The target was a PEP-CTERM protein-sorting domain-containing protein from Bradyrhizobium, possibly a single domain of it.

Target sequence: MWFKSIVVAAGLAVVAMGSTEASASQFLANGSFETGDFTGWNLTGDQGLVFVVDGSAVPYVGGGVTQGAQQGSFYVYEGPVGSEAILSQTFADTIGATLTISGWVTGDGSQPSDVRFLFNGIELGAVNPVPDQQWTQYVFTAIATGNDTFSVAFQNDNSFNGLDNFSVSNISAVPESGTWALMLLGFAGLGALRYYRNRTSVV

Starting nanobody (VHH), numbered sequentially along the chain: EVQLVESGGGLVQAGGSLRLSCVASGIDVDMYAMAWYRQPPGNERDWVATILGDQRNYADSVKGRFTVSRDNAKNTLYLQMNSLEPEDTATYYCWDYFNDIWGQGTLVTVSS

In silico complex, binder last:
């Protein structure tokens, strides 16, 4: 005896659409530079060749930045010579929380060049040299100490790098609520199918 | 051939003003990043100001006193220097980033 168990599959599909990553724990202001300037950032060091540019209006000369901004309309176009410039922000956070730190980098492979990601002055990692690459995301983690500073330090003696879409967020890592809901509905669905099969078994 | 020619330097008293010019040939002044540098007597070249498109960056020592600008019709980069101090005494150079070309420089002397 064969039944179509039609009801269970519909419930699973509806819940998958209900979740997005919450942005409430973003600690950086103006992380994608959409103000068209460095509002929210402290710029120090060798800052003469550090710009926020409109990716649709400024042609990249001398390098492999290929498609304008990674996100939105604006990005950082930078090439300090002989020494680094530094962009930084300081923010309050909850001691002991895991932070996810990320940013996007593009370049044409010119050397010497580097982009270094720092947390409280300590290097998390470096792109050295910056390769000939399309926009590429770099991701790190750090532990919050209550009042913390994210910095990016960079230079390119013979060309420019592109930087965009920096993020520092709380990785308290609530999985997408849709993922949890799908898992729970999956288990409930399997339980319902098992229960239904048992009730329809021949006596 | 790319050439940059600076002019407008001279002797000025502290608190005075000067405007430097950099006439470019072989490139357009609004196409690439261009900058002013200065070399004080007996010292290294120091960055002063940079222009790219509508963006203008300044060294901390000159912010609020110096302004970089351009006149595309004359293919000329300018540095307006106000409230000059003796520490501003230097040879000022125009620089074209893309071709790595420097002008010959123009001397600015600020007397106390």
């Amino acid at each position: 005896m064969w039944f179509k168990s039609i009801v269970v599959a519909a419930g699973l599909a509806v819940v998958a659409m209900g979740s997005t990553e919450a942005s409430a724990s973003q600690f950086l202001a103006n992380g994608s530079f959409e103000t068209g300037d460095f509002t929210g950032w402290n710029l120090t060091g060798d800052q003469g060749l550090v710009f926020v540019v409109d990716g649709s209006a400024v042609p990249y000369v001398g390098g492999g930045v290929t498609q304008g901004a990674q996100q939105g309309s604006f990005y950082v176009y930078e090439g300090p010579v002989g020494s680094e410039a530094i962009l930084s922000q300081t923010f309050a956070d909850t001691i002991g929380a895991t932070l996810t730190i990320s940013g996007w980098v593009t370049g044409d492979g010119s050397q010497p060049s580097d982009v270094r990601f720092l947390f409280n002055g300590i290097e998390l990692g470096a792109v050295n040299p910056v390769p000939d690459q399309q926009w590429t995301q770099y991701v790190f983690t750090a532990i919050a100490t209550g009042n913390d500073t994210f910095s990016v330090a960079f230079q390119n003696d013979n060309s420019f790098n592109g930087l965009d879409n920096f993020s520092v967020s709380n990785i308290s890592a609530v999985p997408e609520s849709g993922t949890w809901a799908l898992m729970l509905l999956g288990f409930a669905g399997l339980g319902a199918l098992r229960y239904y099969r048992n009730r329809t078994s021949v006596v | 051939e790319v050439q940059l020619v600076e002019s407008g330097g001279g002797l000025v008293q502290a608190g005075g003003s000067l405007r430097l010019s950099c006439v470019a040939s072989g490139i357009d002044v609004d196409m690439y990043a261009m900058a002013w540098y200065r070399q004080p007597p007996g010292n290294e070249r120091d960055w002063v100001a940079t222009i790219l498109g509508d963006q203008r960056n300044y060294a901390d020592s000159v912010k609020g006193r110096f302004t970089v600008s351009r006149d595309n019709a004359k293919n000329t980069l300018y540095l307006q220097m106000n409230s000059l101090e003796p520490e501003d005494t230097a040879t000022y150079y125009c620089w074209d980033y893309f071709n790595d070309i420097w002008g010959q420089g123009t001397l600015v002397t600020v007397s106390s």

None of these binders was made or assayed, and all structures and binding effects are computed predictions.

The first step made the substitution Tyr32→Thr in the nanobody's CDR1, where the tyrosine lay against target Val61. Predicted binding by the variant trailed that of the baseline, the starting design. No reliable pose emerged, so the cause remained uncertain, and Tyr32 was kept.

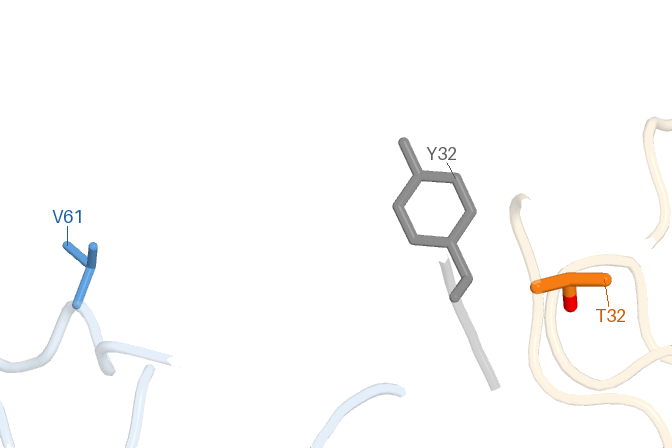
Tyr32→Thr beside target Val61, with the old side chain in gray, the new one in orange and target residues in blue. In every panel, a dashed line is a polar contact in that particular model; a bond that most other predictions lack is treated as absent in the text.

Tyr97→Glu altered CDR3, where the tyrosine contacted target Leu49, Ser159 and Phe160 and hydrogen-bonded to the Ser159 backbone. Introducing it gave much looser predicted binding, and Tyr97 stayed. The variant could not be placed with confidence. A carboxylate was probably ill suited to a site lined by hydrophobic side chains and backbone carbonyls.

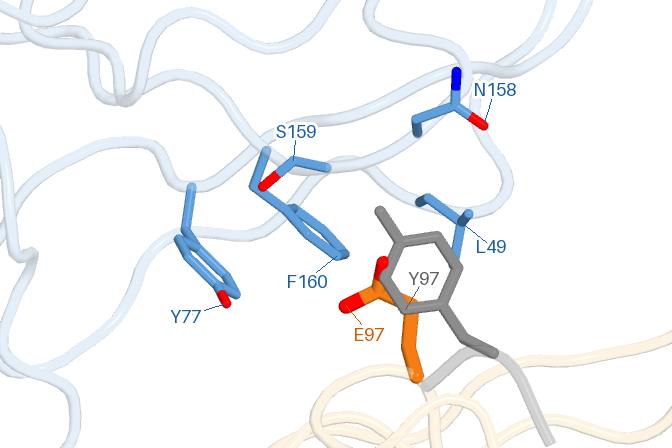
Tyr97→Glu with target Leu49, Tyr77, Asn158, Ser159 and Phe160.

Leu52→Phe and Gly53→Leu were introduced together in CDR2. Leu52 rested on target Phe51 and Tyr77, while Gly53 had no consistent partner. The pair was expected to strengthen binding and entered the baseline. Phe52 kept both aromatic neighbors, and Leu53 grazed target Val58. A ring may have fitted this aromatic patch more fully, although neither substitution was assessed alone.

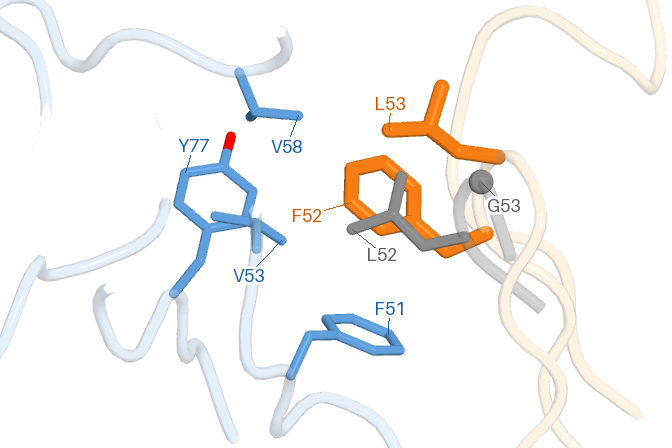
Leu52→Phe and Gly53→Leu with target Phe51, Val53, Val58 and Tyr77.

The next step combined Ala33→Thr in CDR1 with Phe52→Tyr. Ala33 only brushed target Leu49, and Phe52 met target Phe51 and Tyr77. Following these substitutions, predicted binding was greatly reduced, and neither was retained. Thr33 reached target Phe51, and Tyr52 added target Val53 to its contacts. Both brought hydroxyl groups to a largely nonpolar surface, which may have cost more than the added contacts repaid.

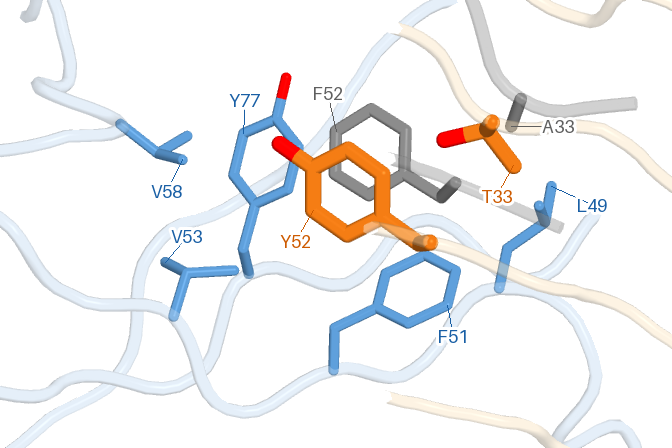
Ala33→Thr and Phe52→Tyr with target Leu49, Phe51, Val53, Val58 and Tyr77.

Tyr97→His replaced the ring that touched target Leu49, Ser159 and Phe160 and bonded to the Ser159 backbone. Modelled binding worsened, leaving the baseline unchanged. His97 still met Leu49 and Phe160 but lost Ser159 entirely, suggesting that it was too short to reach the backbone of that loop.

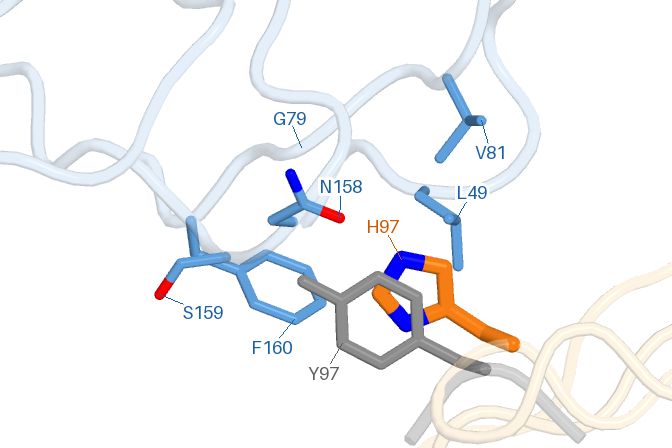
Tyr97→His with target Leu49, Gly79, Val81, Asn158, Ser159 and Phe160.

Phe52→Tyr was then assessed alone, at the ring lying against target Phe51 and Tyr77. The variant was predicted to bind far less strongly than the baseline and was discarded. It yielded no dependable pose. The added hydroxyl was therefore damaging by itself, perhaps because it was buried without a partner, and it could have accounted for the earlier loss with Thr33.

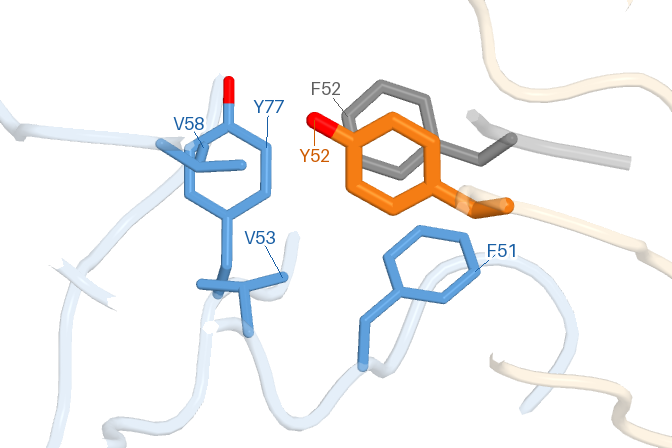
Phe52→Tyr with target Phe51, Val53, Val58 and Tyr77.

Asn57→Lys changed a CDR2 residue that hydrogen-bonded to the backbone of target Val50 and touched target Phe51. Computed binding by this variant fell short of the baseline, so Asn57 remained. Lys57 preserved both interactions, and the contacts did not explain the decline. A compact, neutral amide may simply have suited the edge of this strand better than a flexible, charged chain.

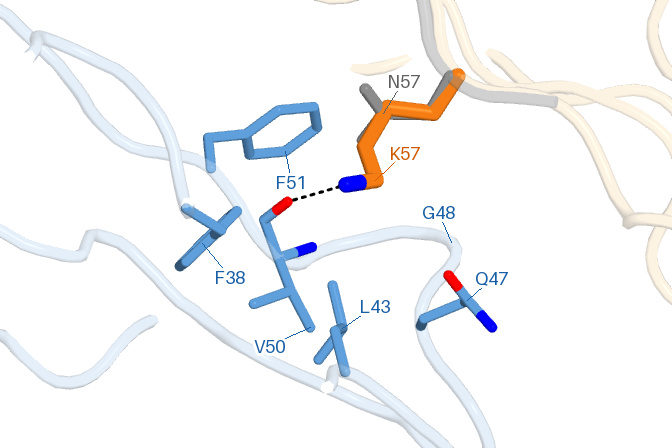
Asn57→Lys with target Gln47, Gly48, Val50 and Phe51.

Ala33→Val enlarged the CDR1 side chain that had been in marginal contact with target Leu49. Its introduction led to tighter predicted binding, and it joined the baseline. Val33 settled against target Phe51, while binder Phe52 gained contacts with target Val53 and Val58. The added methyl groups probably filled a gap beside Phe51 and helped seat CDR2.

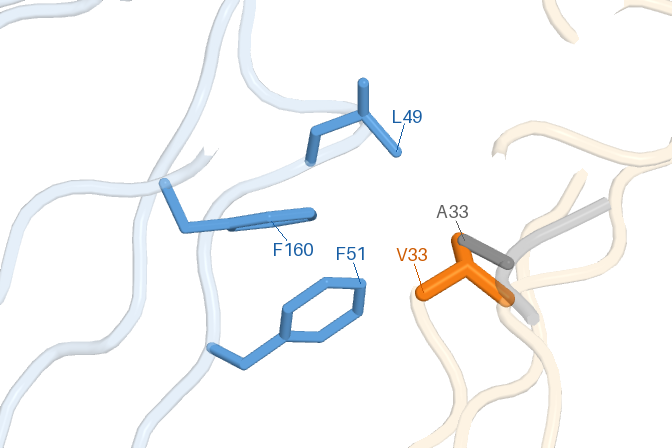
Ala33→Val with target Leu49, Phe51 and Phe160.

Tyr97→Phe removed the hydroxyl from a residue that now touched target Leu49 and Phe160 and bonded to the Ser159 backbone. The substitution was expected to weaken binding and was not adopted. Phe97 contacted target Leu49, Val81, Ser159 and Phe160 but formed no hydrogen bond. Broader nonpolar contact apparently could not replace a polar link to this loop.

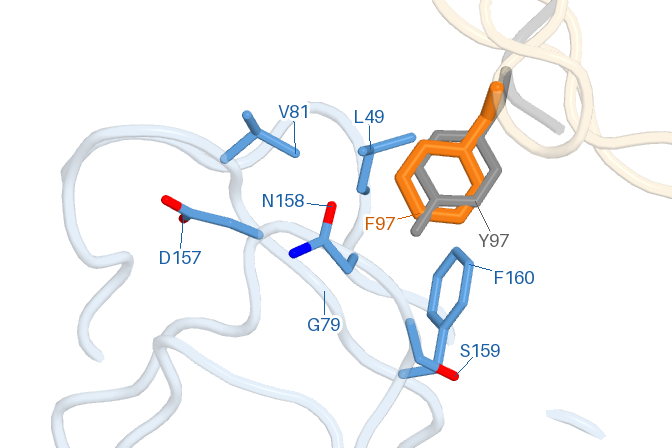
Tyr97→Phe with target Leu49, Gly79, Val81, Ser159 and Phe160.

Phe52→Leu was paired with Gln55→Ala in CDR2. Phe52 spanned target Phe51, Val53, Val58 and Tyr77, while Gln55 touched Phe51 and bonded to the backbone of target Val52. After these changes, modelled binding was reduced, and the baseline stood. Leu52 retained only Phe51 and Tyr77, and Ala55 only Phe51. Binder Val33 also lost Phe51, and binder Asn57 lost a bond to the target Gly48 backbone. The shorter side chains seemed to loosen the surrounding interface, though their shares could not be separated.

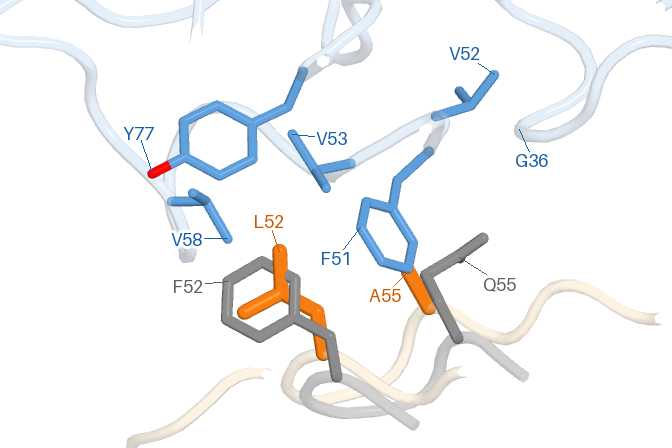
Phe52→Leu and Gln55→Ala with target Phe51, Val52, Val53, Val58 and Tyr77.

Val33→Tyr and Tyr97→Leu made up the following step. Val33 lay against target Phe51, and Tyr97 contacted target Leu49 and Phe160 while bonding to the Ser159 backbone. Predicted binding worsened sharply, and both were dropped. The model gave no trustworthy arrangement of the complex. Tyrosine may have crowded the space at position 33, and a leucine side chain at 97 could offer no hydrogen bond; either could have been responsible.

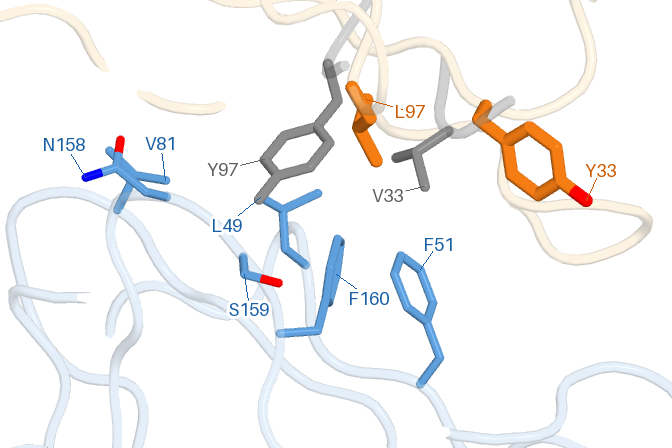
Val33→Tyr and Tyr97→Leu with target Leu49, Phe51, Ser159 and Phe160.

Leu53→Phe and Asn57→Leu were assessed together. Leu53 skimmed target Val58, and Asn57 bonded to the backbone of target Gly48 and Val50. The variant was computed to bind less strongly than the baseline and was set aside. Phe53 made firmer contact with Val58 and Leu57 met target Phe51, but the backbone bonds disappeared. Their loss plausibly outweighed the nonpolar gains, although the effect of Phe53 alone was unknown.

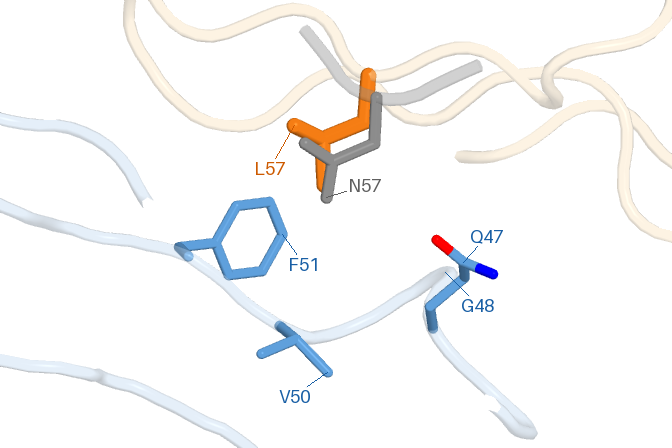
Asn57→Leu with target Gln47, Gly48, Val50 and Phe51.

Thr50→Asn altered a CDR2 residue that bonded to the backbone of target Gly48 and touched target Phe51. Predicted binding by the variant lagged far behind the baseline, and Thr50 was kept. Its position on the target could not be established. Asparagine lacks threonine's β-branching and methyl group, so it may have been too polar or wrongly shaped for this site.

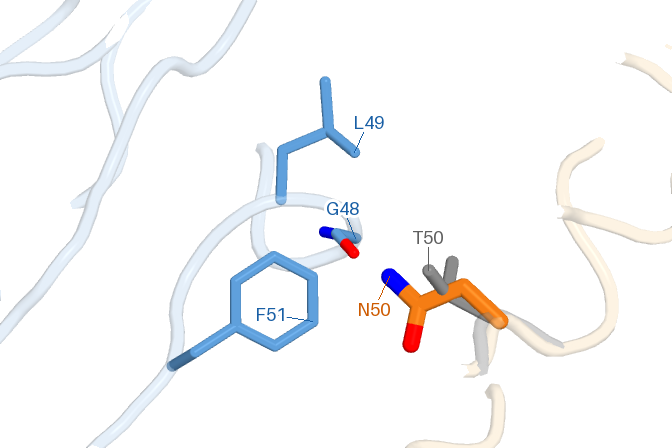
Thr50→Asn, laid onto the earlier design's pose, with target Gly48, Leu49 and Phe51.

Thr50→Ile came next, together with Tyr97→Arg. Thr50 touched target Phe51 and bonded to the Gly48 backbone, while Tyr97 touched target Leu49 and Phe160 and bonded to the Ser159 backbone. Introducing the pair produced tighter modelled binding, and both were carried forward. Ile50 gave up the hydrogen bond and nestled against Gly48 and Leu49, and binder Asn57 gained contact with Gly48. Arg97 lay along target Leu49, Val81 and Phe160 and bonded to the backbone of target Gly79, Asn156, Asp157 and Ser159. Arginine's aliphatic stem and hydrogen-donating tip appeared well matched to this pocket, but the gain could be credited only to the pair.

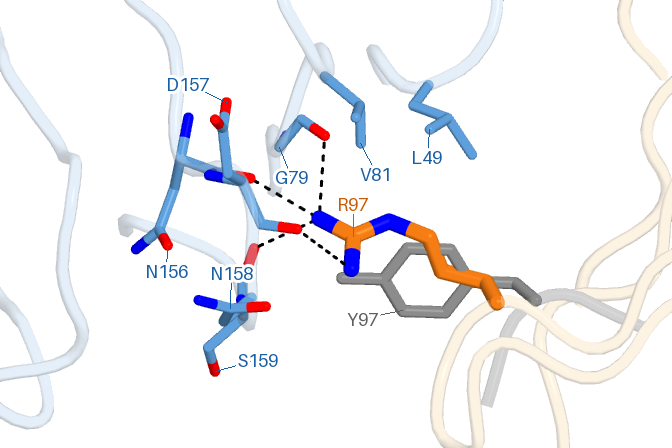
Tyr97→Arg with target Leu49, Gly79, Val81, Asn156, Asp157 and Ser159.

Val33→Thr was combined with Arg97→His. Val33 now touched target Phe51 and Phe160, and Arg97 held its contacts with target Leu49, Val81 and Phe160 along with its backbone bonds. The combination was expected to weaken binding considerably and was not kept. Thr33 made only glancing contact with Leu49 and Phe160, and His97 touched Phe160 alone, without hydrogen bonds. Histidine's short reach was a likely cause, possibly compounded by the polarity of Thr33.

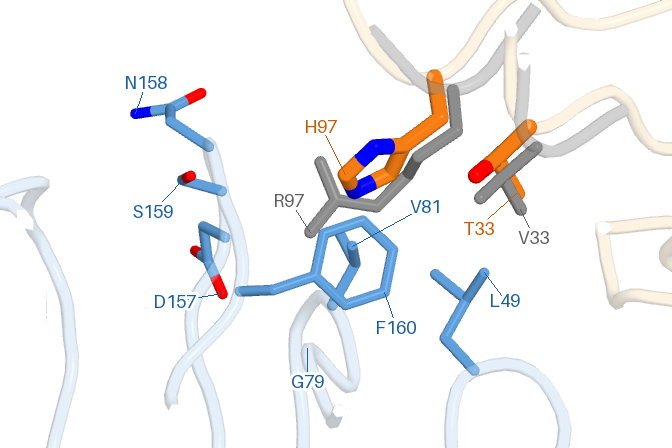
Val33→Thr and Arg97→His with target Leu49, Gly79, Val81, Asp157, Ser159 and Phe160.

Ile50→Thr and Arg97→Ala changed the residue resting on target Gly48 and Leu49 and the one bonded to the backbone of target Gly79, Asn156, Asp157 and Ser159. Following them, predicted binding was markedly reduced, so the baseline was retained. Thr50 recovered its Gly48 bond and Phe51 contact, but Ala97 touched only Leu49, and binder Asn57 lost its close fit against Gly48. Because threonine had served in earlier baselines, the emptied pocket at 97 was the more probable source of the loss.

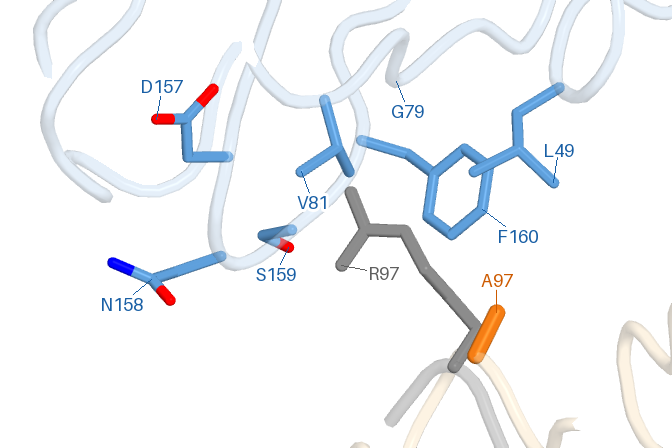
Arg97→Ala with target Leu49, Gly79, Val81, Asp157, Ser159 and Phe160.

Tyr32→Asn revisited a CDR1 position that by then had no persistent contact with the target. Computed binding improved, and Asn32 was taken into the baseline. The asparagine likewise made no lasting contact, although binder Arg97 now also pressed against target Ser159. Direct contacts did not explain the gain, or why threonine had fared differently in the starting design; an indirect effect on loop conformation was possible.

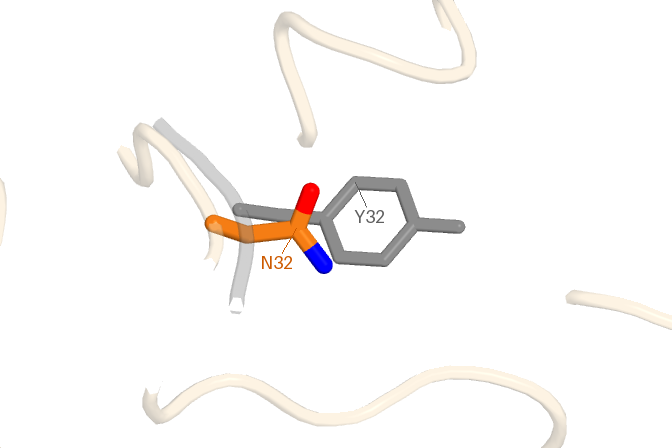
Tyr32→Asn, with no target residue near enough to be drawn.

Val33→Ile was assessed with Arg97→His. Val33 contacted target Phe51 and Phe160, while Arg97 touched target Leu49, Ser159 and Phe160 and bonded to the backbone of Gly79, Asn156 and Ser159. The variant was predicted to bind much less strongly than the baseline, and neither substitution was adopted. Ile33 added Leu49 to its contacts, but His97 kept only Phe160. Binder Trp95 also lost Leu49, and binder Phe98 lost Phe160. As every histidine variant at 97 had declined, a disengaged CDR3 was the likelier explanation, leaving the effect of Ile33 unresolved.

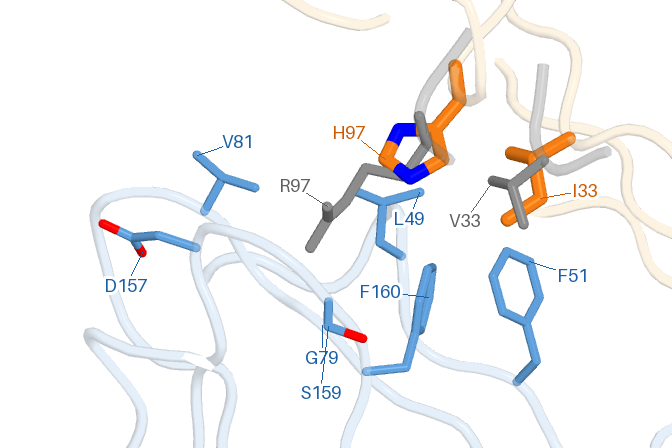
Val33→Ile and Arg97→His with target Leu49, Phe51, Gly79, Asp157, Ser159 and Phe160.

The best design overall carried Tyr32→Asn, Ala33→Val, Thr50→Ile, Leu52→Phe, Gly53→Leu and Tyr97→Arg. Its interface was modelled with confidence, and its predicted binding far surpassed that of the starting nanobody.

Final sequence: EVQLVESGGGLVQAGGSLRLSCVASGIDVDMNVMAWYRQPPGNERDWVAIIFLDQRNYADSVKGRFTVSRDNAKNTLYLQMNSLEPEDTATYYCWDRFNDIWGQGTLVTVSS

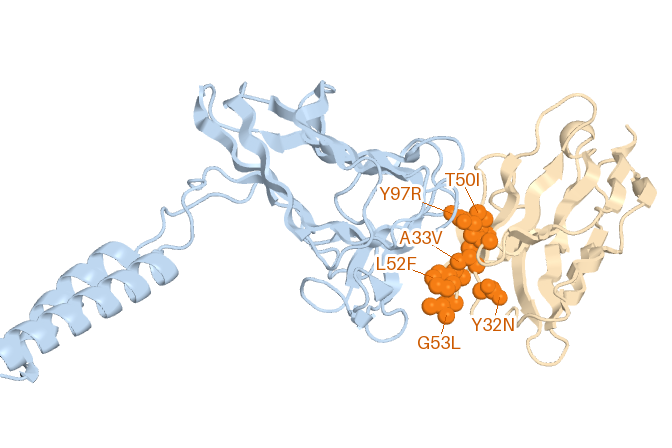
The whole final complex, with the target in pale blue, the binder in pale orange and side chains that differ from the start as orange spheres.

Overall, the predictions favored a binder that covered the hydrophobic surface around target Leu49, Phe51, Tyr77 and Phe160 while hydrogen-bonding to the exposed backbone beside it. The nonpolar core called for a small branched side chain at binder position 33 (Val), a β-branched one at 50 (Ile, or Thr in earlier baselines) and a hydroxyl-free ring at 52 (Phe) spanning target Phe51, Val53, Val58 and Tyr77. Binder Trp47, Trp95 and Phe98, which were never varied, extended this cover over target Gln47 and Gly48, Leu49, and Tyr77 and Phe160, respectively.

For the polar contacts, the predictions favored amides at binder positions 55 and 57, with Gln bonding to the backbone of target Val52 and Asn to that of Gly48 and Val50. Position 97 did best with a long hydrogen-bond donor, Arg, which lay along target Leu49 and Phe160 and reached the backbone of Gly79, Asn156 and Ser159. The clearest choices to avoid were Asn at 50, Tyr at 52, Lys at 57, and an acidic, short or purely nonpolar side chain at 97. Added nonpolar contact did not improve predicted binding when it cost a backbone hydrogen bond at 57 or 97.